Biochemist: The target is Mut7-C ubiquitin from Desulfallaceae, and its sequence, which may be one domain of the protein, reads: MSSTGIFSVDVDLGVVLAKLVKAPGYQKPKITVSLTGPVTICHLVDYLGIPREYISFVTVNSEKKDWASSLGPGDKIILFPYITGG
The starting design is a minibinder of 72 residues: LEEKIMQIIILKEYIRKIRDIGKKTSSPDLKEHARQYYRQIMRNIKRLLEEIARETGGGGLVKALLFYIYNN

Structure prediction before any mutation:
Amino acid sequence: MSSTGIFSVDVDLGVVLAKLVKAPGYQKPKITVSLTGPVTICHLVDYLGIPREYISFVTVNSEKKDWASSLGPGDKIILFPYITGG
Amino acid sequence: LEEKIMQIIILKEYIRKIRDIGKKTSSPDLKEHARQYYRQIMRNIKRLLEEIARETGGGGLVKALLFYIYNN
């Protein structure tokens, strides 16, 4: 569901990706981000300054979503990093 | 040593998250992807446990960490 106004989403970055966040105030494992819609996952990740190559996949409300998927109020987003060293 | 333990704690958090995703999704493709992601996590944990065993000369800490991994 797309939103055209101001809304908030919850983002679970995890410790690994939180270290890569460039946006001040969002360098924490779990954050709440205020957005003015419409916004996609791609826009959110760019806003946070996380390099996309470190993100393996994204879920929104427990379903896998592509980068072009729109975000809505109260969405629960988890960013899963690539697991390296194996 | 402490860095490796911290890495296991971090990886355990992703186990919890990926298991939750696998339980909640109705998508067979995401369930399979979650299983593959879990396997990657476990390979990393195995490597870290082997390193810890070498550094500590025994299995006591390794056994405690295995218990932690499988009981949270």
């Amino acid at each position: 569901m797309s939103s055209t106004g101001i809304f908030s989403v919850d983002v679970d970055l995890g410790v690994v990706l939180a270290k890569l966040v460039k946006a001040p105030g969002y360098q924490k494992p779990k954050i709440t981000v205020s957005l003015t819609g419409p916004v996609t996952i791609c826009h959110l990740v760019d806003y946070l300054g996380i390099p996309r190559e470190y993100i393996s996949f994204v879920t929104v409300n427990s379903e896998k979503k592509d980068w072009a998927s729109s975000l809505g109020p109260g969405d629960k987003i988890i960013l899963f990093p690539y697991i390296t060293g194996g | 040593l402490e860095e490796k333990i911290m890495q296991i704690i971090i990886l355990k958090e992703y186990i919890r998250k990926i298991r939750d995703i696998g339980k909640k999704t109705s998508s067979p493709d995401l369930k399979e992807h979650a299983r593959q992601y879990y396997r990657q996590i476990m390979r990393n944990i195995k490597r870290l446990l082997e390193e810890i065993a070498r550094e500590t000369g025994g299995g006591g800490l390794v056994k405690a960490l295995l218990f932690y991994i499988y009981n949270n």
What does the site look like?

Structural biologist: Every structure and every binding effect we discuss is computed, not measured; they're plausible, but still predictions. In the starting model, two binder helices lie across the target. Helix 1 places I18 on the target's F80, I21 on T59, S62 and F80, and K17 beside D12, with a salt bridge. Helix 2 sets Y37 against F57, F80 and I83, while Q40, I41 and N44 lie along I83. Between the helices, L30 meets E63 and K64. So the target offers a nonpolar strand surface, an exposed loop isoleucine and a few charges at the edges.

Biochemist: Take R16L on helix 1, with N44R and R47H on helix 2. How does that variant compare with the starting design?

Structural biologist: The predicted effect is positive, so this variant becomes the incumbent, all three substitutions included. R44 keeps N44's hydrogen bond to the backbone of the target's T84 and its contact with I83, and adds G85. H47 only grazes G86, where R47 brushed T84 and G85. R16 sat near the target's K30, and L16 touches nothing. Removing that like charge may help, but the three changes aren't separated.

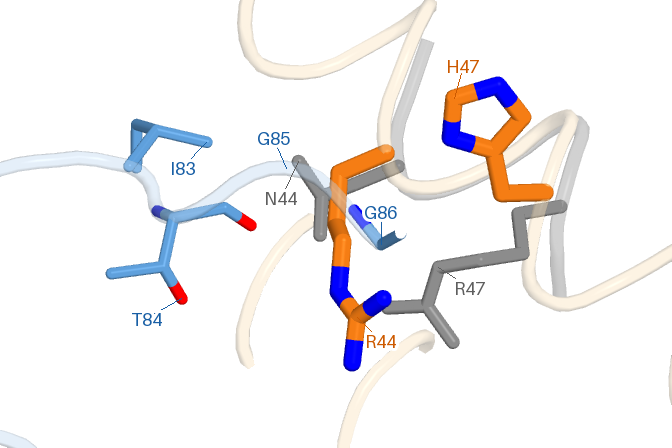
N44R and R47H near the target's I83, T84, G85 and G86, with the old side chains gray, the new ones orange and the target's residues blue. Each close-up shows one of several predicted models, with close polar atoms joined by dashes; only those that persist from model to model count as bonds in the text.

Biochemist: On that incumbent, consider L11F and I21A on helix 1, plus Y37L and I41V on helix 2.

Structural biologist: This variant is far less likely to bind, by the model, and the incumbent stays. The prediction no longer settles on a reliable placement, so there are no new contacts to read. In the incumbent, L11 and I41 touch I83, I21 covers T59, S62, I78 and F80, and Y37 spans F57, F80 and I83 while hydrogen-bonding to the backbone of P81. Leucine can't make that hydrogen bond, which is one plausible cost among four changes.

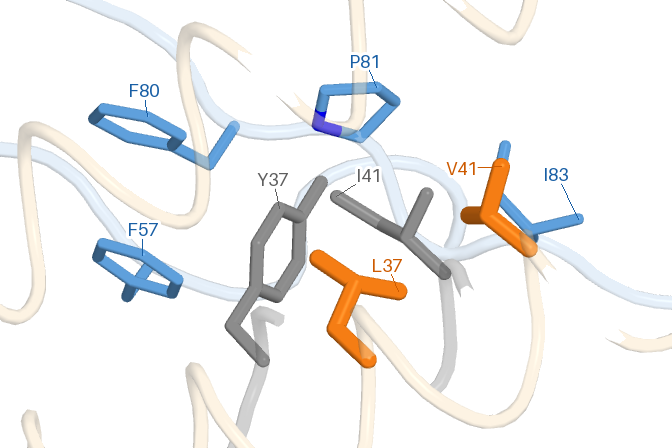
Y37L and I41V near the target's F57, F80, P81 and I83.

Biochemist: What about L30M, Q40Y, I41T and R44L, all on helix 2?

Structural biologist: Predicted affinity decreases sharply, and the incumbent is kept. Y40 still covers I83 and gains a hydrogen bond to its backbone, and Y14 reaches I83 too. M30 swaps E63 for T59 and keeps K64. Against that, T41 merely grazes I83, and L44 holds I83 and G85 but loses the hydrogen bond to T84. Threonine is smaller and more polar than isoleucine, so it probably suits I83 less well.

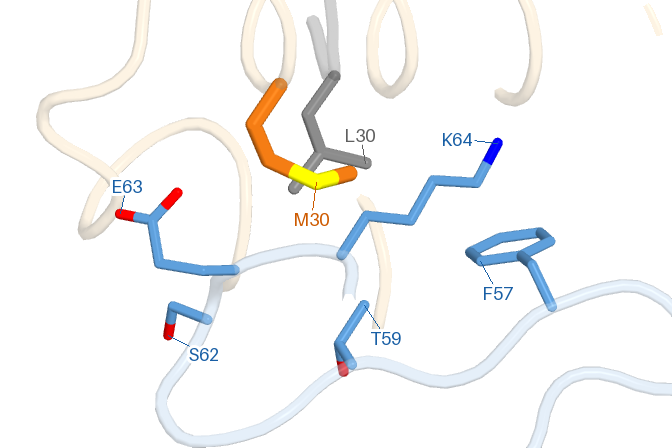
L30M near the target's F57, T59, S62, E63 and K64.

Biochemist: Next, L11M and I18L on helix 1, with L30E and I41V on helix 2.

Structural biologist: It is much inferior by the score, so nothing carries forward. The whole binder shifts. M11 and V41 still meet I83, but L18 keeps F80 and loses F57, and E30 is left with a glancing touch on K64. Elsewhere, Y14 drops its hydrogen bond to the backbone of L13, and I21 leaves S62. A charged side chain at position 30 likely gives up nonpolar contact, though the shift blurs any single cause.

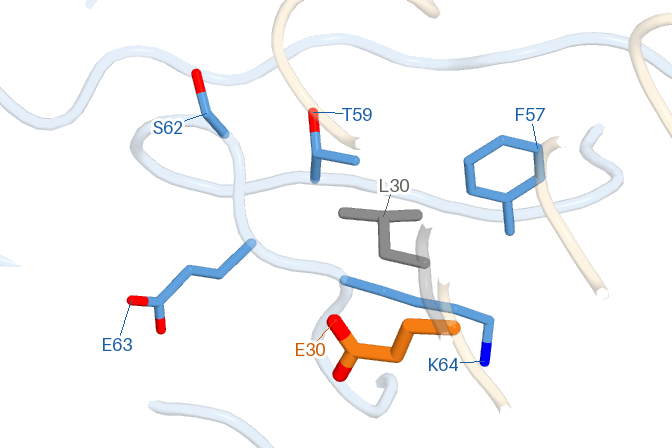
L30E near the target's F57, T59, S62, E63 and K64.

Biochemist: And K17L, I21F, L30F and I41W together?

Structural biologist: The modelled interaction becomes far weaker, and the incumbent holds. Again no dependable placement emerges. What is at stake is K17's salt bridge with D12 and its packing on F80, I21's cover over T59, S62, I78 and F80, L30's contact with E63 and K64, and I41's with I83. Leucine has no charge to pair with D12, a likely loss, but the model can't say which substitution matters most.

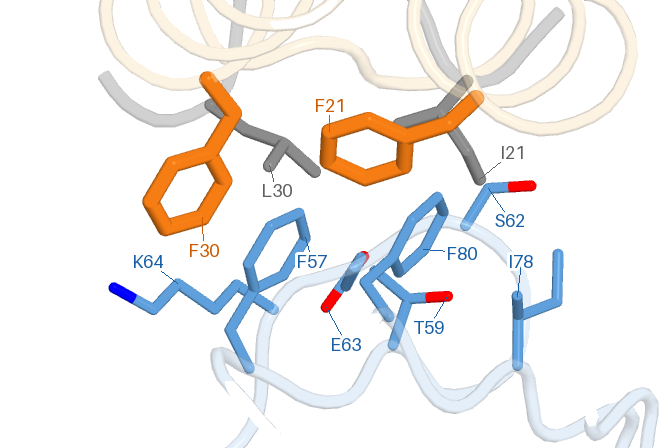
I21F and L30F near the target's F57, T59, S62, E63, K64, I78 and F80.

Biochemist: Then I18L and I21V on helix 1, alongside Y37N and I41P on helix 2.

Structural biologist: The predicted effect is negative, and the incumbent remains. N37 and P41 lose all steady contact with the target. L18 and V21 both narrow to F80. L11 also leaves I83, L30 leaves E63, and Y14 loses its hydrogen bond to L13. New contacts from I10 to V16 and Y14 to I83, plus a hydrogen bond from S26 to E63, don't make up for it. Asparagine is probably too small and polar to replace the tyrosine ring.

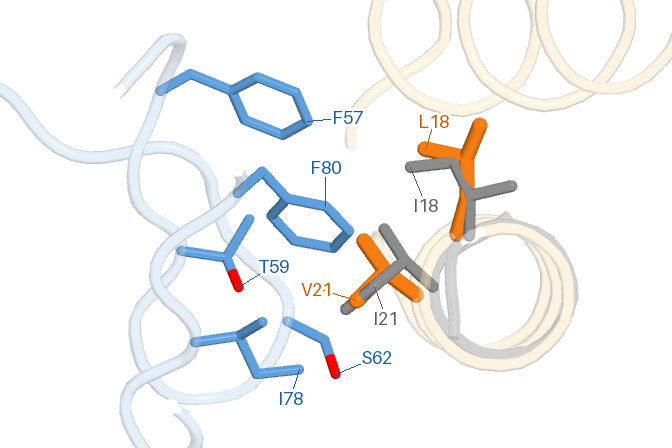
I21V and I18L near the target's F57, T59, S62, I78 and F80.

Biochemist: How does the incumbent fare with E13V on helix 1 and L30Q, Y37H and Q40D on helix 2?

Structural biologist: Binding is predicted to be much less likely, so the incumbent is unchanged. The placement is lost once more. E13 only brushes V15 beforehand, so more seems to ride on the other three: L30 at E63 and K64, Y37 across F57, F80 and I83, and Q40 at I83. Aspartate would put a charge against nonpolar I83, which is plausibly unfavorable.

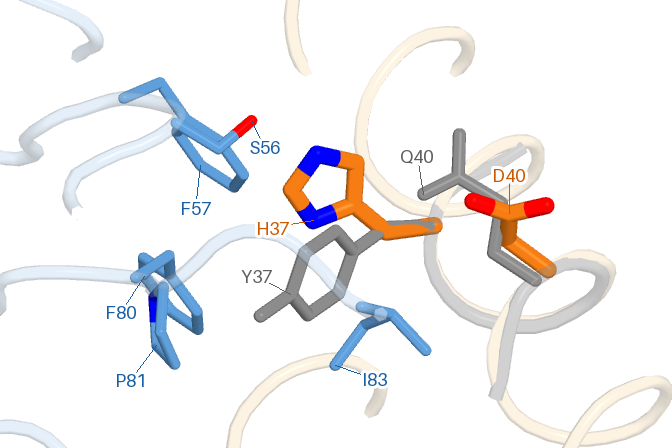
Y37H and Q40D, with the variant laid onto the earlier design's pose, near the target's S56, F57, F80, P81 and I83.

Biochemist: Now I18L and I21T on helix 1, with S27D in the loop that follows.

Structural biologist: By the score this is inferior by a wide margin, and the incumbent stands. T21 only skims T59, S62, I78 and F80, which I21 covers firmly. L18 gives up F57, L30 lets go of E63 and K64, and Y14 loses its hydrogen bond to L13. D27 just reaches E63. I10 gains V16, Y14 gains I83, and S26 hydrogen-bonds to E63. Threonine likely offers too little nonpolar surface here.

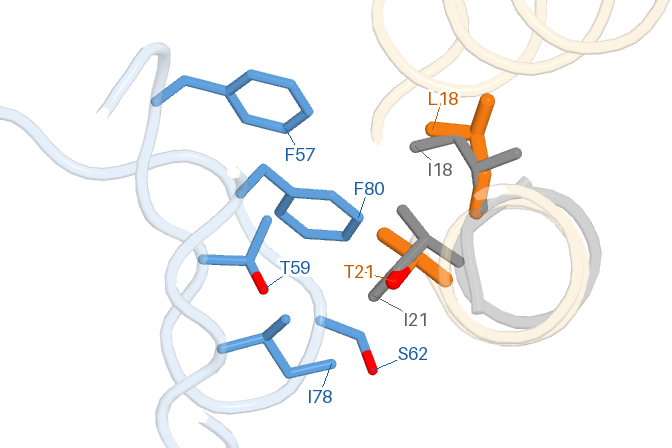
I21T and I18L near the target's F57, T59, S62, I78 and F80.

Biochemist: What of I18L, K31F, H33W and F67N?

Structural biologist: Predicted affinity is essentially unchanged, so the incumbent keeps its place. W33 holds F57 and adds K64, perhaps because its ring system is larger. L18 again loses F57. Positions 31 on helix 2 and 67 on helix 3 have no steady target contact before or after. L30 trades K64 for T59, Y37 adds P81, and I21 leaves T59. The gains and losses look roughly balanced.

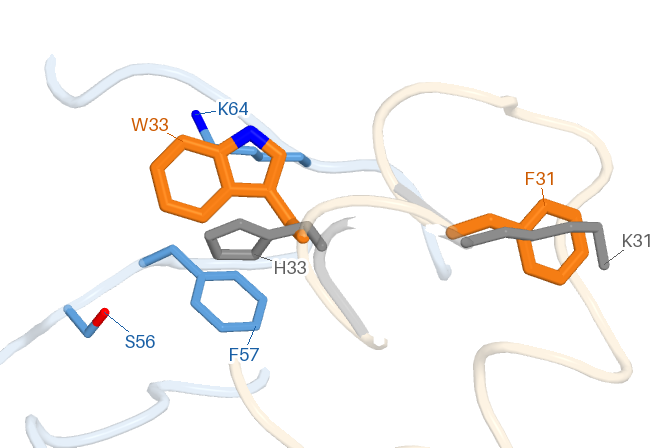
H33W and K31F near the target's S56, F57 and K64.

Biochemist: Consider I10V, E13V and I21N on helix 1, with H47T on helix 2.

Structural biologist: The model rates this variant less likely to bind, and the incumbent stays. V10 still meets V15. N21 gains a hydrogen bond to T59 and still packs there, but abandons S62, I78 and F80. The faint touches from E13 to V15 and H47 to G86 disappear, while L30 picks up T59 and H33 picks up K64. Polar asparagine seems a poor exchange for isoleucine on a mostly nonpolar patch.

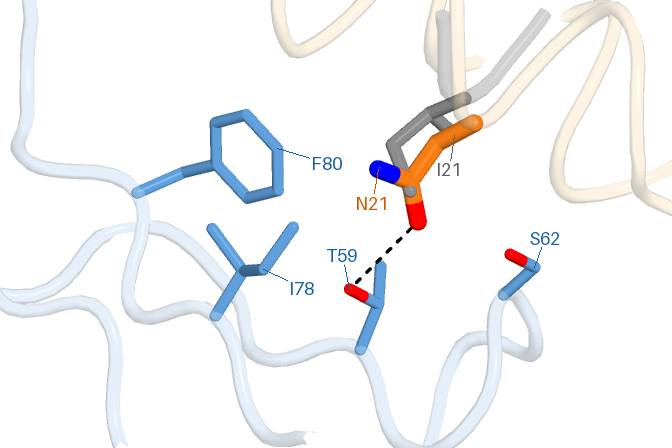
I21N near the target's T59, S62, I78 and F80.

Biochemist: Next come K17F, T25S, L30W and Q40I.

Structural biologist: The modelled interaction weakens greatly, so none of these is kept. F17 still touches D12 and F80 and adds I78, but the salt bridge is gone, and the binder's E13 now lies near D12, like charge to like. W30 moves to F57 and T59 and keeps K64. S25 loses T25's hydrogen bond to the backbone of S62, and I21 leaves S62 as well. I40 keeps I83. The uncharged ring beside D12 is a likely weakness.

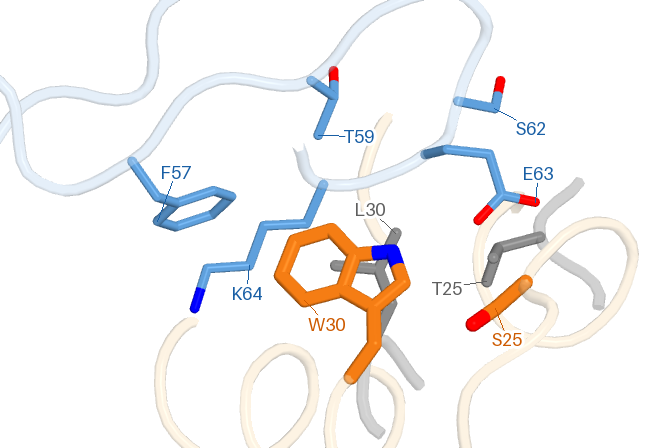
L30W and T25S near the target's F57, T59, S62, E63 and K64.

Biochemist: And Y14E and I21T on helix 1, with L30F on helix 2?

Structural biologist: The predicted effect is strongly negative, and the incumbent survives. E14 keeps P81 but loses F80 and the hydrogen bond to L13. T21 keeps only S62. F30 exchanges E63 and K64 for F57 and T59. K17 gives up its salt bridge with D12 for a hydrogen bond to the backbone of L79, and the backbone hydrogen bonds from Y37 to P81 and R44 to T84 vanish. New contacts from D29 and H33 to K64 don't compensate. The lost polar pairings may explain much of this, but not which substitution caused it.

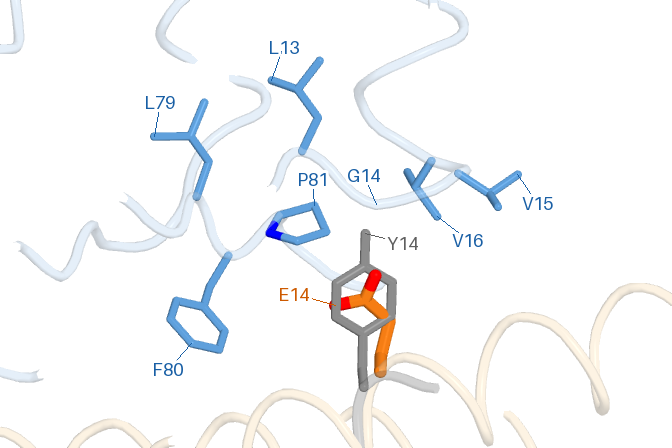
Y14E near the target's L13, G14, V15, V16, L79, F80 and P81.

Biochemist: Suppose K17R, I18L and L30K are combined.

Structural biologist: Far less likely to bind, says the model, so the incumbent is retained. R17 keeps the salt bridge with D12, stays on F80 and adds I78, but comes close to the target's own K30, where like charges may repel. The binder's new K30 packs on the target's K64 and hydrogen-bonds to its backbone. L18 loses F57, while I21 gains F57 and leaves S62. H33 adds K64 and Y37 adds P81, so the contact list alone doesn't account for so large a drop.

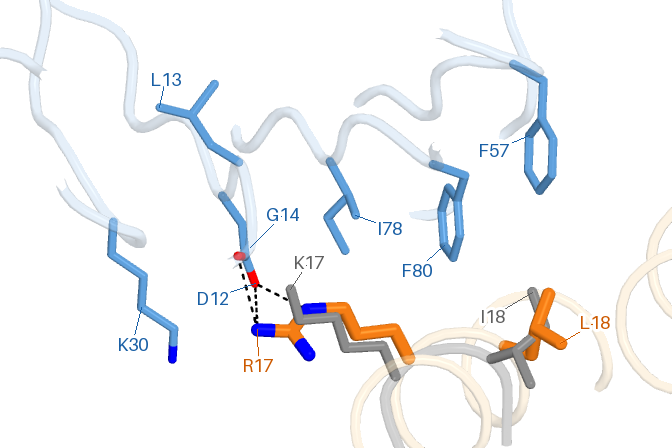
K17R and I18L near the target's D12, L13, G14, K30, F57, I78 and F80.

Biochemist: What happens with I21T, S27D and L30F?

Structural biologist: The score barely moves, and the incumbent is not replaced. T21 retains only S62, a clear loss of contact. Yet F30 reaches F57 and T59, D27 hydrogen-bonds to the backbone of K64, T25 adds S62, and D29 and H33 both meet K64. Phenylalanine's aromatic ring on F57 may help offset the smaller T21. In this company, at least, I21T isn't ruinous.

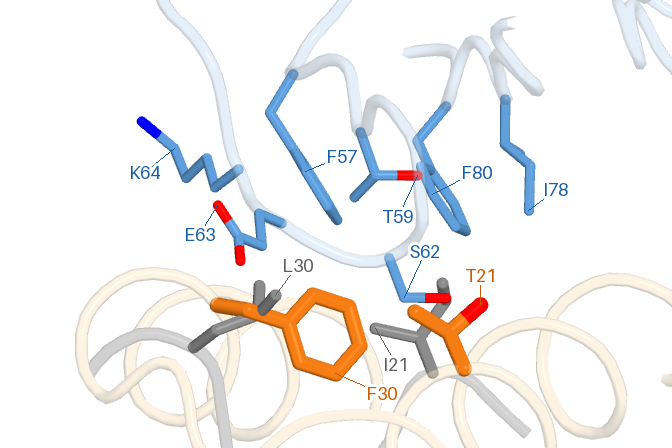
I21T and L30F near the target's F57, T59, S62, E63, K64, I78 and F80.

Biochemist: Now Y14E on helix 1, with L30F, Q40I and I45V on helix 2.

Structural biologist: Predicted affinity increases, and this variant becomes the new incumbent, carrying all four substitutions. E14 keeps P81 while losing F80 and the hydrogen bond to L13. F30 gives up E63 but covers F57, T59 and K64. I40 holds I83 as Q40 did, V45 touches nothing, just like I45, and S26 gains a hydrogen bond to E63. Nonpolar surface at 30 and 40 probably suits F57 and I83, but no variant isolates either change.

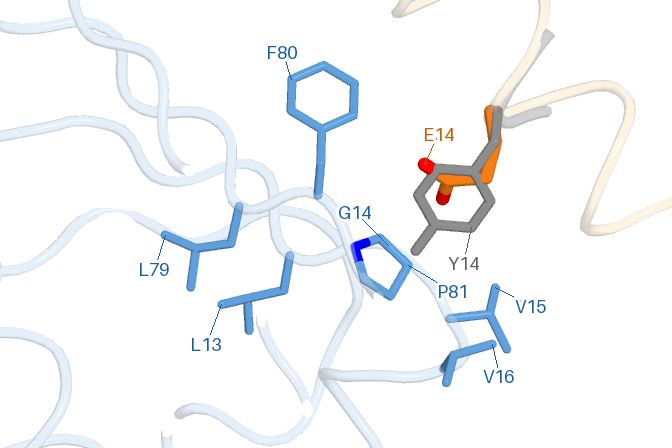
Y14E near the target's L13, G14, V15, V16, L79, F80 and P81.

Biochemist: From that new incumbent, try E14W, K17V, I18K and F30D.

Structural biologist: It proves much inferior by the score, and the incumbent stays. The model finds no trustworthy placement. The substitutions touch E14 at P81, K17 with its D12 salt bridge, I18 at F57 and F80, and F30 at F57, T59 and K64. K18 would bring a charge to a spot where isoleucine faces two phenylalanines, a probable penalty.

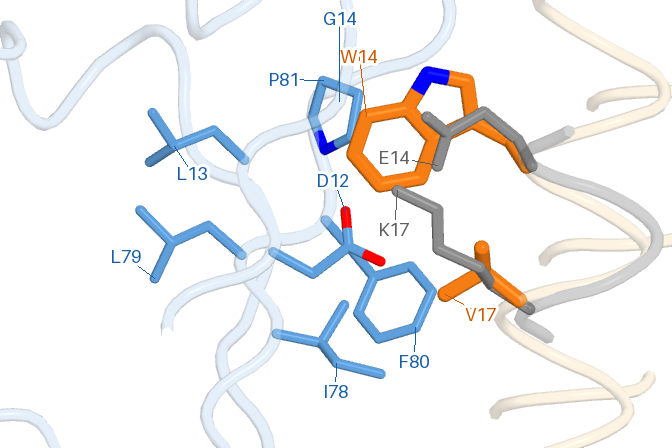
K17V and E14W, with the variant laid onto the earlier design's pose, near the target's D12, L13, G14, I78, L79, F80 and P81.

Biochemist: And I21V and K24I on helix 1, with I41Q and R44E on helix 2?

Structural biologist: The modelled interaction is drastically weaker, so the incumbent is untouched. Here too the placement dissolves. I21 covers T59, S62, I78 and F80, K24 sits on S62, I41 on I83, and R44 on I83 and G85 with its hydrogen bond to T84. Q41 would set a polar group against I83, a plausible cost, but the effects can't be told apart.

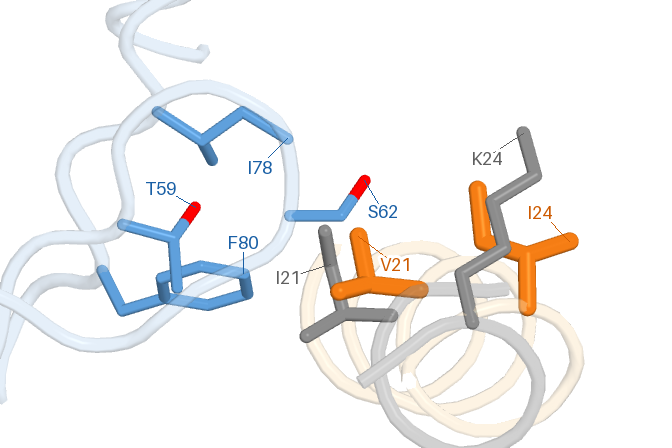
I21V and K24I near the target's T59, S62, I78 and F80.

Biochemist: Which design stands as the overall best, then?

Structural biologist: The one carrying R16L, N44R and R47H, then Y14E, L30F, Q40I and I45V. The model ranks it far above the start, with a confidently predicted interface. Its sequence is: LEEKIMQIIILKEEILKIRDIGKKTSSPDFKEHARQYYRIIMRRVKHLLEEIARETGGGGLVKALLFYIYNN

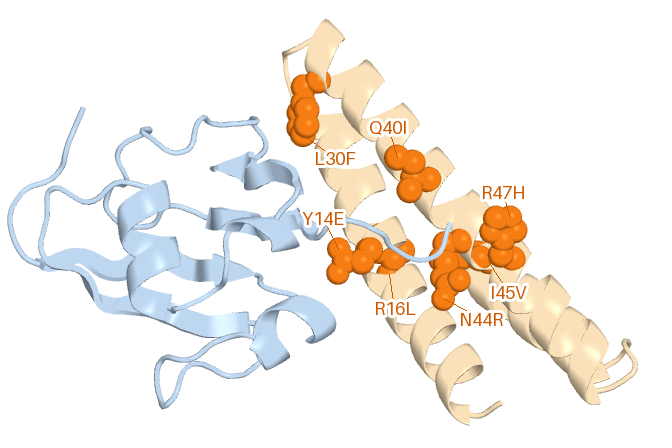
The whole final complex, with the target pale blue, the binder pale orange and the side chains that differ from the start shown as orange spheres.

Biochemist: So what does this target want from a binder?

Structural biologist: The predictions favor a nonpolar center. I18 and I21 on helix 1 and Y37 on helix 2 cover F57 and F80, and no replacement tried at any of them improves the score. I18L and I21T each appear once in a variant that merely breaks even. At Y37, an aromatic ring that can also hydrogen-bond to P81 looks best.

Around I83, the predictions favor nonpolar side chains at 11, 40 and 41. I40 belongs to the best design but also to a poor variant, so its benefit depends on its partners or is small. R44 adds a hydrogen bond to T84, and neither leucine nor glutamate there appears in a successful variant.

Beside D12, lysine at 17 is the safest choice. Leucine, phenylalanine and valine remove the charge, and arginine keeps it, yet all four sit in variants that score far worse.

Position 30 favors phenylalanine, facing F57 and T59, though it too turns up in failures. Aspartate, glutamate, lysine and glutamine there all come with large predicted losses, so charged or polar groups are best avoided. Position 14 seems more tolerant: glutamate appears in both a poor variant and the best one. Because the substitutions were always grouped, these are leanings, not proofs.